# Substitutions in a minibinder designed against a BolA-like protein

The starting design is an 80-residue minibinder modeled against a BolA-like protein from Basidiomycota. All structures and effects on binding described here are computed, and none has been tested by experiment.

Target sequence: MSDSAAASGSGSITASIKHKLTSSLQPTKLEVRNDSAKHAHHAAMVAQGGGSGETHFFVEITSPAFEGKTQIARHRQINTLLSDEFDRGLHALSIRARTPAEQAKAEAAAVP

Starting design: QEEEEEFEIDFSDLEEDEDLEDLVDRPEMKSYFKRLPANRYYRIKVGKNKYYVVIDKDENGNVVFVYIYSKENGWVTFKQ

Modelled complex:
Amino acid sequence: MSDSAAASGSGSITASIKHKLTSSLQPTKLEVRNDSAKHAHHAAMVAQGGGSGETHFFVEITSPAFEGKTQIARHRQINTLLSDEFDRGLHALSIRARTPAEQAKAEAAAVP
Amino acid sequence: QEEEEEFEIDFSDLEEDEDLEDLVDRPEMKSYFKRLPANRYYRIKVGKNKYYVVIDKDENGNVVFVYIYSKENGWVTFKQ
Repeated sequence: MSDSAAASGSGSITASIKHKLTSSLQPTKLEVRNDSAKHAHHAAMVAQGGGSGETHFFVEITSPAFEGKTQIARHRQINTLLSDEFDRGLHALSIRARTPAEQAKAEAAAVP
Repeated sequence: QEEEEEFEIDFSDLEEDEDLEDLVDRPEMKSYFKRLPANRYYRIKVGKNKYYVVIDKDENGNVVFVYIYSKENGWVTFKQ
């Protein structure tokens, strides 16, 4: 059976997020972490049909595309790109979205 | 600079939840979010915890996303 026919729907939500963000935002840094296990025991997960295991993610992304944008505008851009994933069960998305300049400042501040 | 208006909402009679998802899913909070104008910052106080919230709505006024800021988690998007 061809994976190409189901590639957009058969891959994990993790892989789909990585693919779409890489393709659209050309990030200099991208980390996608599935945090769904932390939330598996909450009552809210019982209301979630079918999508168990891939509902809660953290994304760290550095991209020049974020220059001049507020944090909320960056989040909206990402949410628009991932609309299919939200329809497929992505429920909560924690995002650290930085420009390369912001990322460099954060890395410099983290070094004692 | 956009969305500079702040409104303070106090839910001190609600129990503090450690999980933002539980907070956002409370019927009282959902009902309140539906009444808020979109694209504005709201400051919400639950017990001693302070949050900022922005609401996204579709053309019909239905809440699509809740963006919520906490000190511990930064900004998080919840699909409604």

The binder's fifth strand pairs with a target strand through backbone hydrogen bonds, from binder T77 to target L93 and from binder K79 to target H91. Binder Y41, V54, F65, Y67 and W75 cover a largely helical target surface that includes I72, H75, N79 and F86, while binder E3 and D56 form salt bridges with target R76. In a separate patch, binder D19 and E21 meet the target histidines H42, H56 and H91.

Substitutions name binder positions, and each mutant is made from, and compared with, the best design so far.

## 1. E3->D

The model estimates that E3->D does not change binding. Binder E3, in a loop, forms a salt bridge with target R76, whereas the shorter aspartate has no lasting target contact. That bridge therefore appears dispensable, and the starting design is kept.

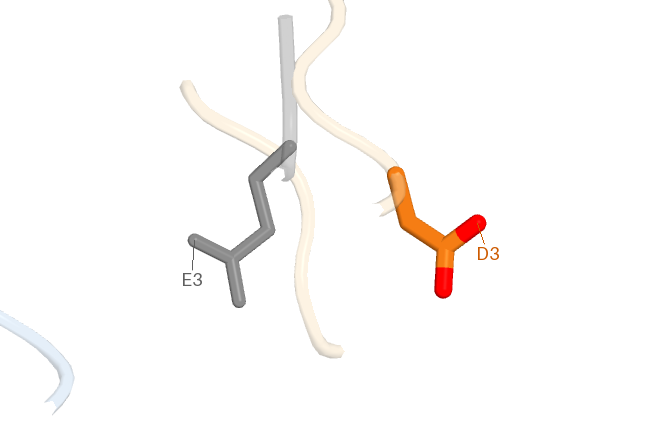
E3->D with the old binder laid onto the new pose, the old side chain gray and the new one orange; target residues, blue in close-ups, are too distant to be drawn. Each close-up shows one of several predicted models, with close polar atoms joined by dashes; a bond that most other predictions lack is treated as absent in the text.

## 2. E21->L and K34->R

For the mutant with E21->L and K34->R, predicted binding is about the same. Leucine in the first helix cannot make the glutamate's hydrogen bonds to target H56 and H91 and finds no stable contact. Binder D19 also loses its bond to target H42, but binder D25 gains one to target H91, perhaps compensating. Position 34, in the second helix, stays off the interface. Neither substitution is kept.

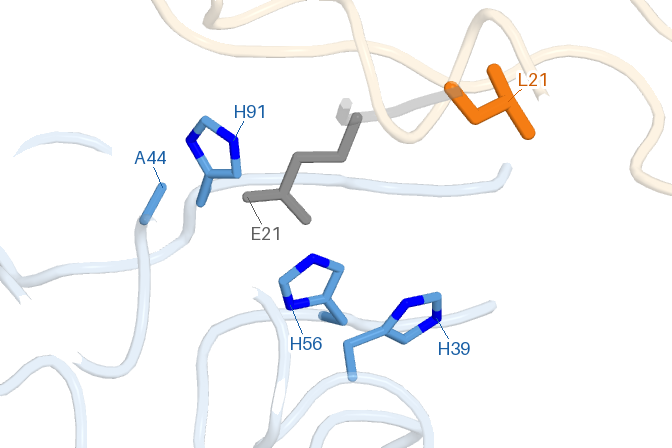
E21->L with target H39, A44, H56 and H91.

## 3. D19->Y and W75->Q

The modeled complex suggests that D19->Y with W75->Q loosens binding. Loop position 19 trades a hydrogen bond to target H42 for contact with target K38 and H39. In the fifth strand, glutamine hydrogen-bonds to target H75 and pairs its backbone with target I95, but loses the tryptophan's contacts with target Q71 and I72. Binder E21 and T77 also lose hydrogen bonds. Reduced nonpolar coverage may contribute, although neither substitution is isolated. Both are dropped.

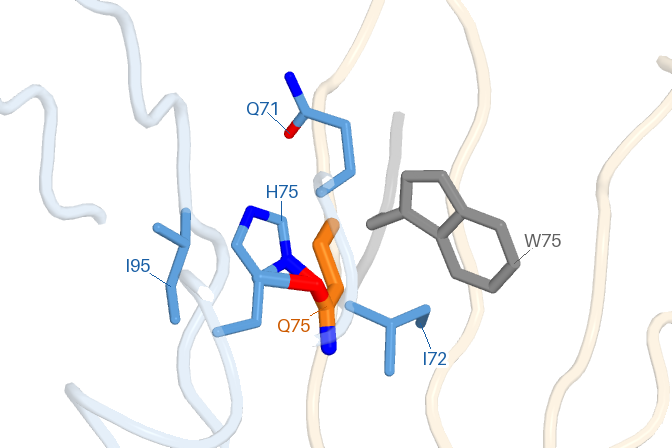
W75->Q with target Q71, I72, H75 and I95.

## 4. E21->Y

With E21->Y in place, the binder is predicted to bind better. The glutamate's hydrogen bonds to target H56 and H91 give way to a ring lying against target H39, H42, H56 and A92. Nearby, binder D22 gains contact with target H42, and binder D25 meets target A44 and hydrogen-bonds to target H91. A broad aromatic face plausibly suits these clustered histidines better than a carboxylate does. This mutant becomes the best design so far.

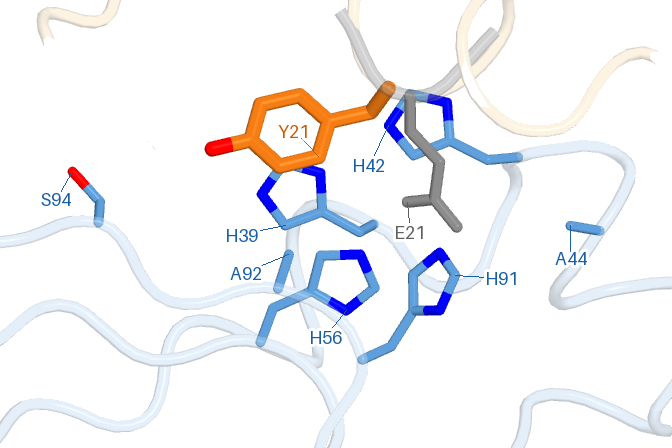
E21->Y with target H39, H42, H56, H91 and A92.

## 5. D22->Q, D56->A and F65->M

According to the model, D22->Q, D56->A and F65->M together probably make no difference to binding. Glutamine 22 still touches target H42 but loses the hydrogen bonds to it and to the backbone of target A43. Alanine in the third strand gives up the salt bridge to target R76, and methionine in the fourth contacts target F86 but no longer N79. A new salt bridge from binder K79 to target D87 may offset these losses. None is retained.

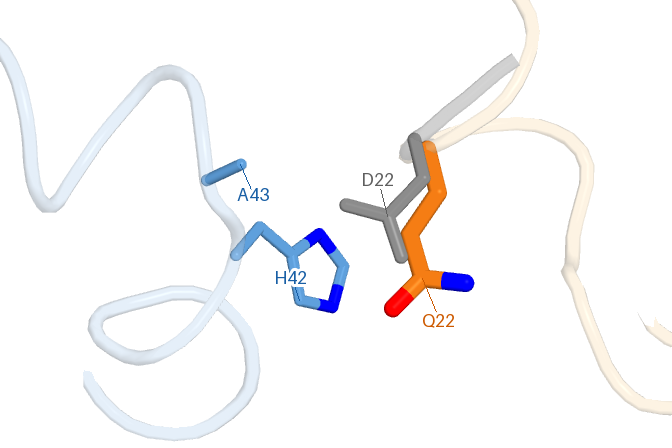
D22->Q with target H42 and A43.

## 6. Y21->S, F65->Q and V76->M

The model estimates that Y21->S, F65->Q and V76->M greatly diminish binding. The mutant cannot be placed reliably on the target, so its contacts are unknown. It lacks the ring against the target histidines and the ring against target N79 and F86, and it enlarges the valine beside target S94. Losing aromatic surface in both patches is a possible cause. The mutant is discarded.

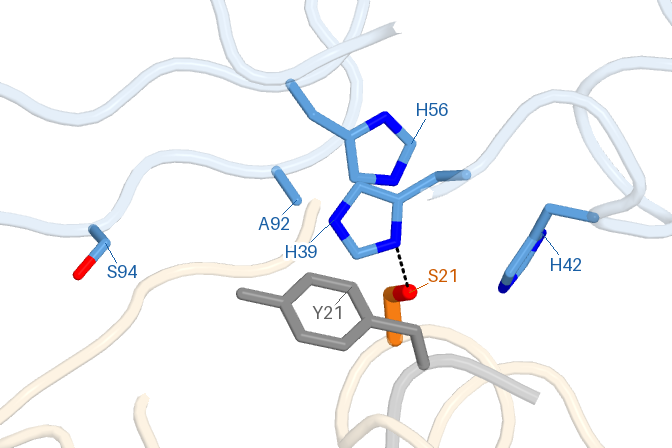
Y21->S with target H39, H42, H56, A92 and S94.

## 7. Y21->R and F65->Y

For the mutant with Y21->R and F65->Y, predicted binding is far worse, again without a trustworthy binding geometry. Position 65 keeps its ring and adds a hydroxyl, while position 21 becomes flexible and positively charged. Arginine may be a poor replacement for a ring among the target histidines, but this pair cannot separate the effects. Neither is kept.

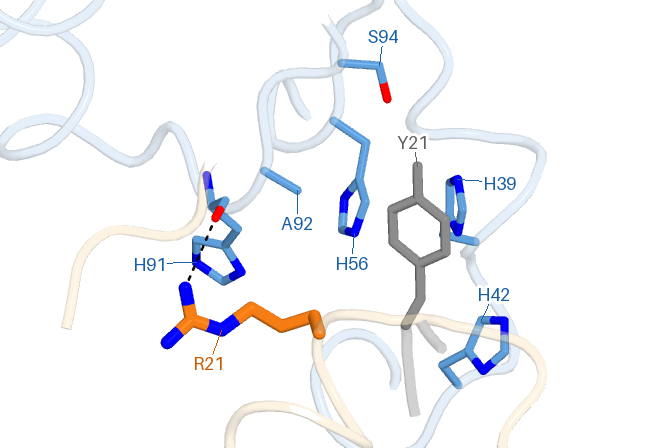
Y21->R with target H39, H42, H56, H91 and A92.

## 8. Y21->N and D25->W

The modeled complex suggests that Y21->N with D25->W loosens binding greatly. Asparagine retains none of the tyrosine's contacts. Tryptophan, farther along the first helix, rests against target A44 and H91 but lacks the aspartate's hydrogen bond to H91. A ring at position 25 apparently does not replace one at position 21, and the mutant is set aside.

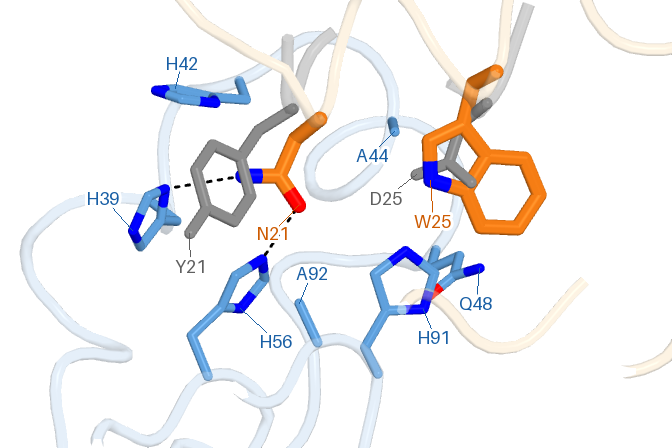
Y21->N and D25->W with target H39, H42, A44, H56, H91 and A92.

## 9. F65->Y, N73->D and T77->S

With F65->Y, N73->D and T77->S in place, the binder is expected to bind about as before. Tyrosine keeps the contacts with target N79 and F86 and adds a hydrogen bond to the N79 backbone. Serine preserves the strand pairing but exchanges packing against target N79 and F86 for hydrogen bonds to target H75 and N79. Position 73 only grazes target S94 in either form. Nothing is carried forward, but the tolerance of F65->Y here points toward Y21->R as the liability in mutant 7.

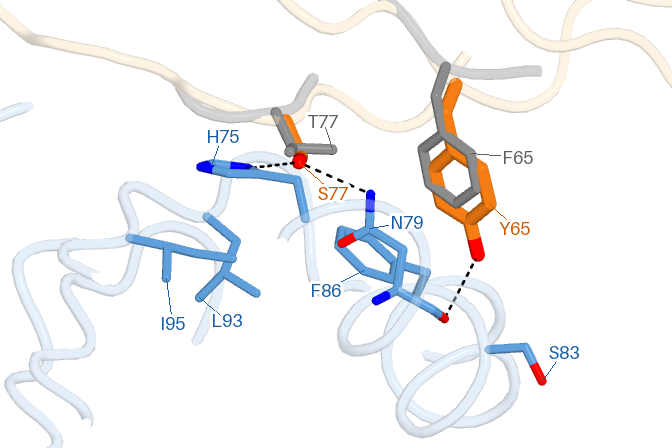
T77->S and F65->Y with target H75, N79, F86 and L93.

## 10. D25->E

D25->E probably makes no difference to binding in the model. Like aspartate, the longer glutamate touches target A44 and hydrogen-bonds to target H91, so either acid seems to serve. Elsewhere, binder W75 gains a backbone bond to target I95 and binder T77 loses contact with target F86. The best design so far is unchanged.

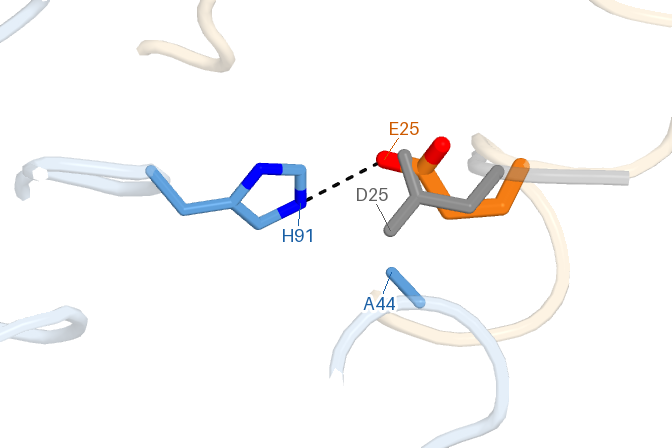
D25->E with target A44 and H91.

## 11. I44->V

The model estimates that I44->V leaves binding unchanged. Neither side chain at this second-strand position engages the target, so removing a methyl group has no evident bearing on the interface. Isoleucine stays.

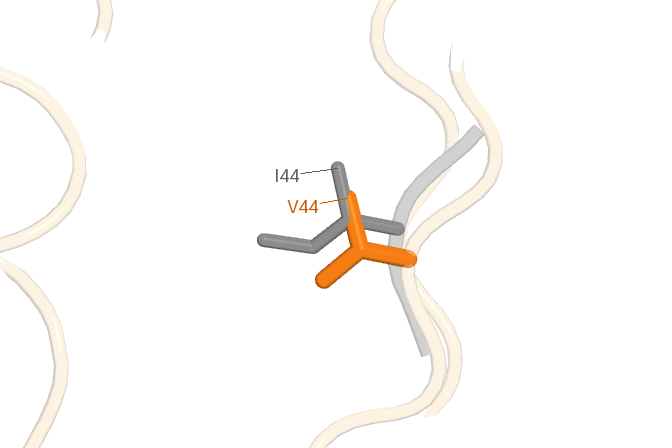
I44->V, with no target residue near enough to be drawn.

## 12. Y21->N and F78->H

For the mutant with Y21->N and F78->H, predicted binding is worse. Asparagine only brushes target H42, leaving the tyrosine's other contacts vacant. In the fifth strand, phenylalanine's contact with target A92 becomes a marginal approach of histidine to target H91 and A92. Binder Y67 also parts from target R76. Both substitutions reduce packing, so either may contribute, and neither is kept.

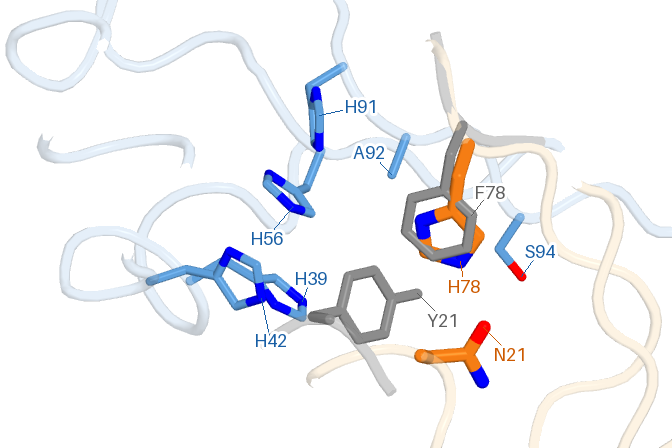
Y21->N and F78->H with target H39, H42, H56, H91 and A92.

## 13. D56->R and T77->I

The modeled complex suggests that D56->R with T77->I tightens binding. Isoleucine keeps the backbone bond to target L93 and extends the threonine's contacts with target N79 and F86 to H75 and I95. Branched and nonpolar, it plausibly suits both the strand and this partly hydrophobic site. Arginine lies against target R76, replacing a salt bridge with close like charges, ordinarily a cost.

Binder Y67 also gains packing against target N79, binder W75 a backbone bond to target I95, and binder K79 a salt bridge to target D87. Isoleucine offers the readier explanation, but neither substitution is tested alone. Both enter the best design so far.

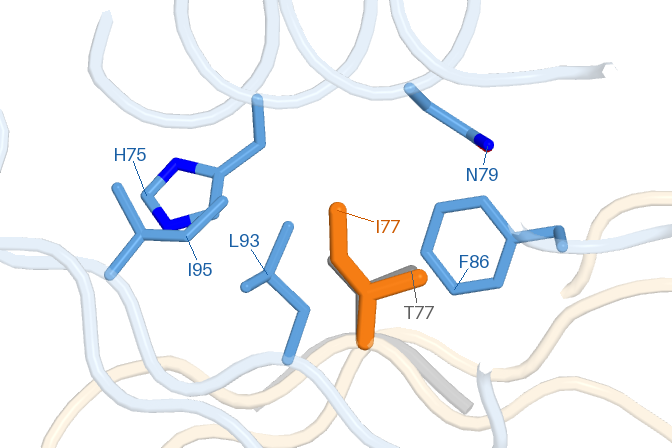
T77->I with target H75, N79, F86, L93 and I95.

## 14. D10->E, D25->E and E72->K

With D10->E, D25->E and E72->K in place, the binder is predicted to bind about the same. Loop positions 10 and 72 make no persistent target contact before or after, despite the charge reversal at 72. Glutamate 25 again reproduces the aspartate's contacts with target A44 and H91. None is adopted.

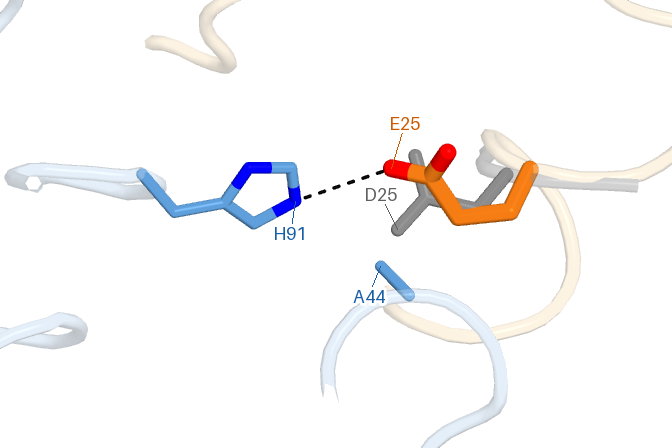
D25->E with target A44 and H91.

## 15. F65->M, Y67->N and K79->R

In the model, F65->M, Y67->N and K79->R together probably impair binding. Methionine keeps only target F86. Asparagine, also in the fourth strand, keeps target H75 but loses the tyrosine's contacts with target R76 and N79, including the hydrogen bond. Binder V54 separates from target I72. Arginine preserves the lysine's interactions with target F86, D87 and H91. Since F65->M is tolerated in mutant 5, loss of binder Y67 is the likeliest cause, though unproven. The mutant is dropped.

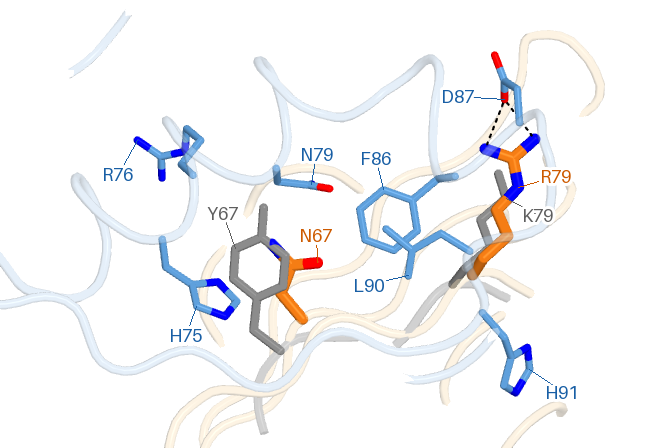
K79->R and Y67->N with target H75, R76, N79, F86, D87 and H91.

## 16. Y21->S, D22->R and K79->Y

The model estimates that Y21->S, D22->R and K79->Y diminish binding. Serine offers only a hydrogen bond to target H56 in place of the ring's broad contact. Arginine loses the aspartate's hold on target H42, and binder D25 loses its bond to target H91. Tyrosine 79 stays against target F86 and H91 but turns the salt bridge with target D87 into a hydrogen bond. The larger disruption, and plausibly the cause, lies at the histidine patch. None is kept.

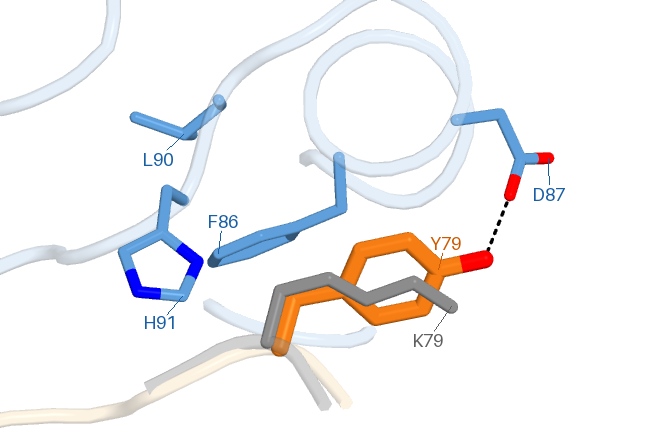
K79->Y with target F86, D87, L90 and H91.

## 17. Y21->Q, D25->N and W75->Q

For the mutant with Y21->Q, D25->N and W75->Q, predicted binding is far worse, and the model settles on no dependable complex. Amides replace the ring among the target histidines, the acid bonded to target H91 and the ring over target I72 and H75. Both patches may be weakened at once, although no new contacts are available to confirm this. The mutant is discarded.

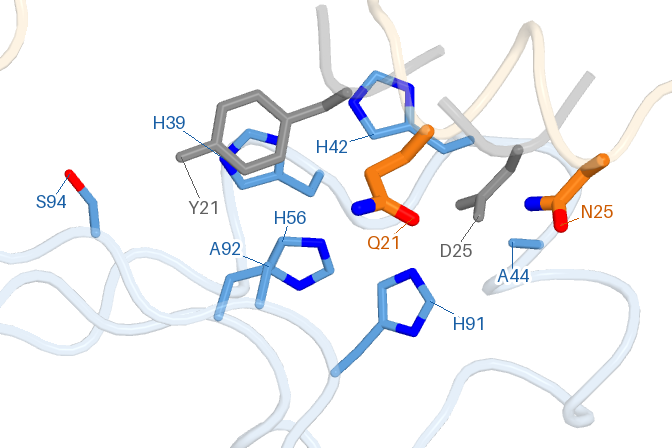
Y21->Q and D25->N, with the mutant laid onto the earlier design's pose, beside target H39, H42, A44, H56, H91 and A92.

## 18. S12->E, D13->G and D25->E

The modeled complex suggests that S12->E, D13->G and D25->E together tighten binding. The contacts do not explain why. Loop positions 12 and 13 remain off the interface, and glutamate 25 meets target A44 and H91 as aspartate does. Because D25->E brings no predicted gain in mutants 10 and 14, an indirect effect of the loop is possible. All three enter the best design so far.

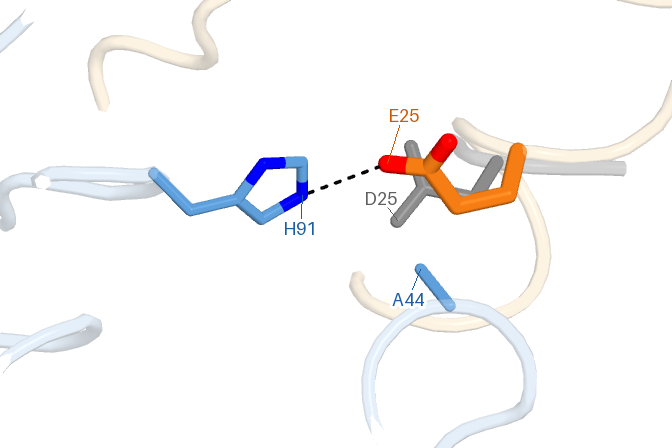
D25->E with target A44 and H91.

## 19. R56->L and W75->M

With R56->L and W75->M in place, the binder is expected to bind worse. Leucine removes the like-charge pairing with target R76 but makes only glancing contact with it and with target N79. Methionine keeps target H75 and the backbone bond to target I95, yet loses target I72, as glutamine does in mutant 3. Reduced packing at either position could be responsible. Neither substitution is kept.

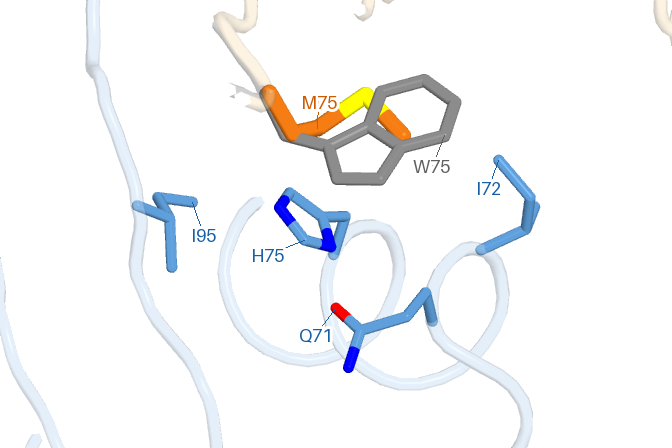
W75->M with target Q71, I72, H75 and I95.

## Final design and the target's preferences

The best design overall is mutant 18, which carries S12->E, D13->G, E21->Y, D25->E, D56->R and T77->I. Its interface is modeled with confidence, and its predicted binding is far better than that of the starting design.

Final design: QEEEEEFEIDFEGLEEDEDLYDLVERPEMKSYFKRLPANRYYRIKVGKNKYYVVIRKDENGNVVFVYIYSKENGWVIFKQ

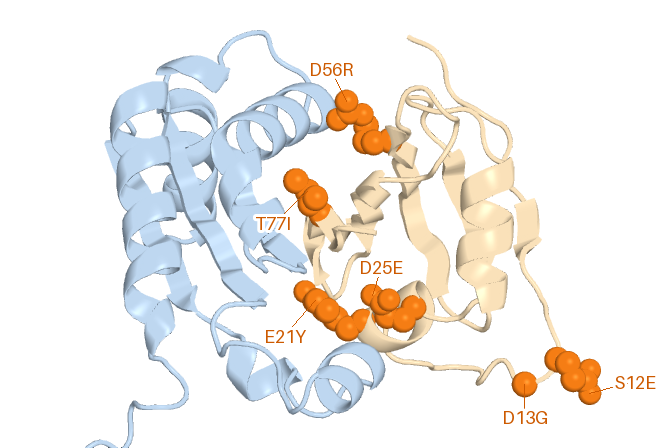
The final complex, with the target pale blue, the binder pale orange and side chains that differ from the start as orange spheres.

At the target's histidine patch, the predictions favor tyrosine at binder position 21, the only gain traced to a single substitution. It is supported by binder D22 against target H42 and by either acid at position 25 against target H91.

Along the target's strand and neighboring helices, they favor backbone pairing from binder positions 75, 77 and 79 to target I95, L93 and H91, surrounded by large or nonpolar side chains. These are binder W75 and Y67 over target I72 and H75, binder I77 and F65 near target N79 and F86, and binder F78 against target A92. Position 65 appears to tolerate methionine or tyrosine. Binder K79 supplies a positive charge for target D87, whereas salt bridges to target R76 appear unnecessary.

The predictions argue against small polar residues, glutamine or arginine at position 21, and against giving up the rings at 67, 75 and 78. Those losses all occur alongside other substitutions, so their individual costs remain uncertain.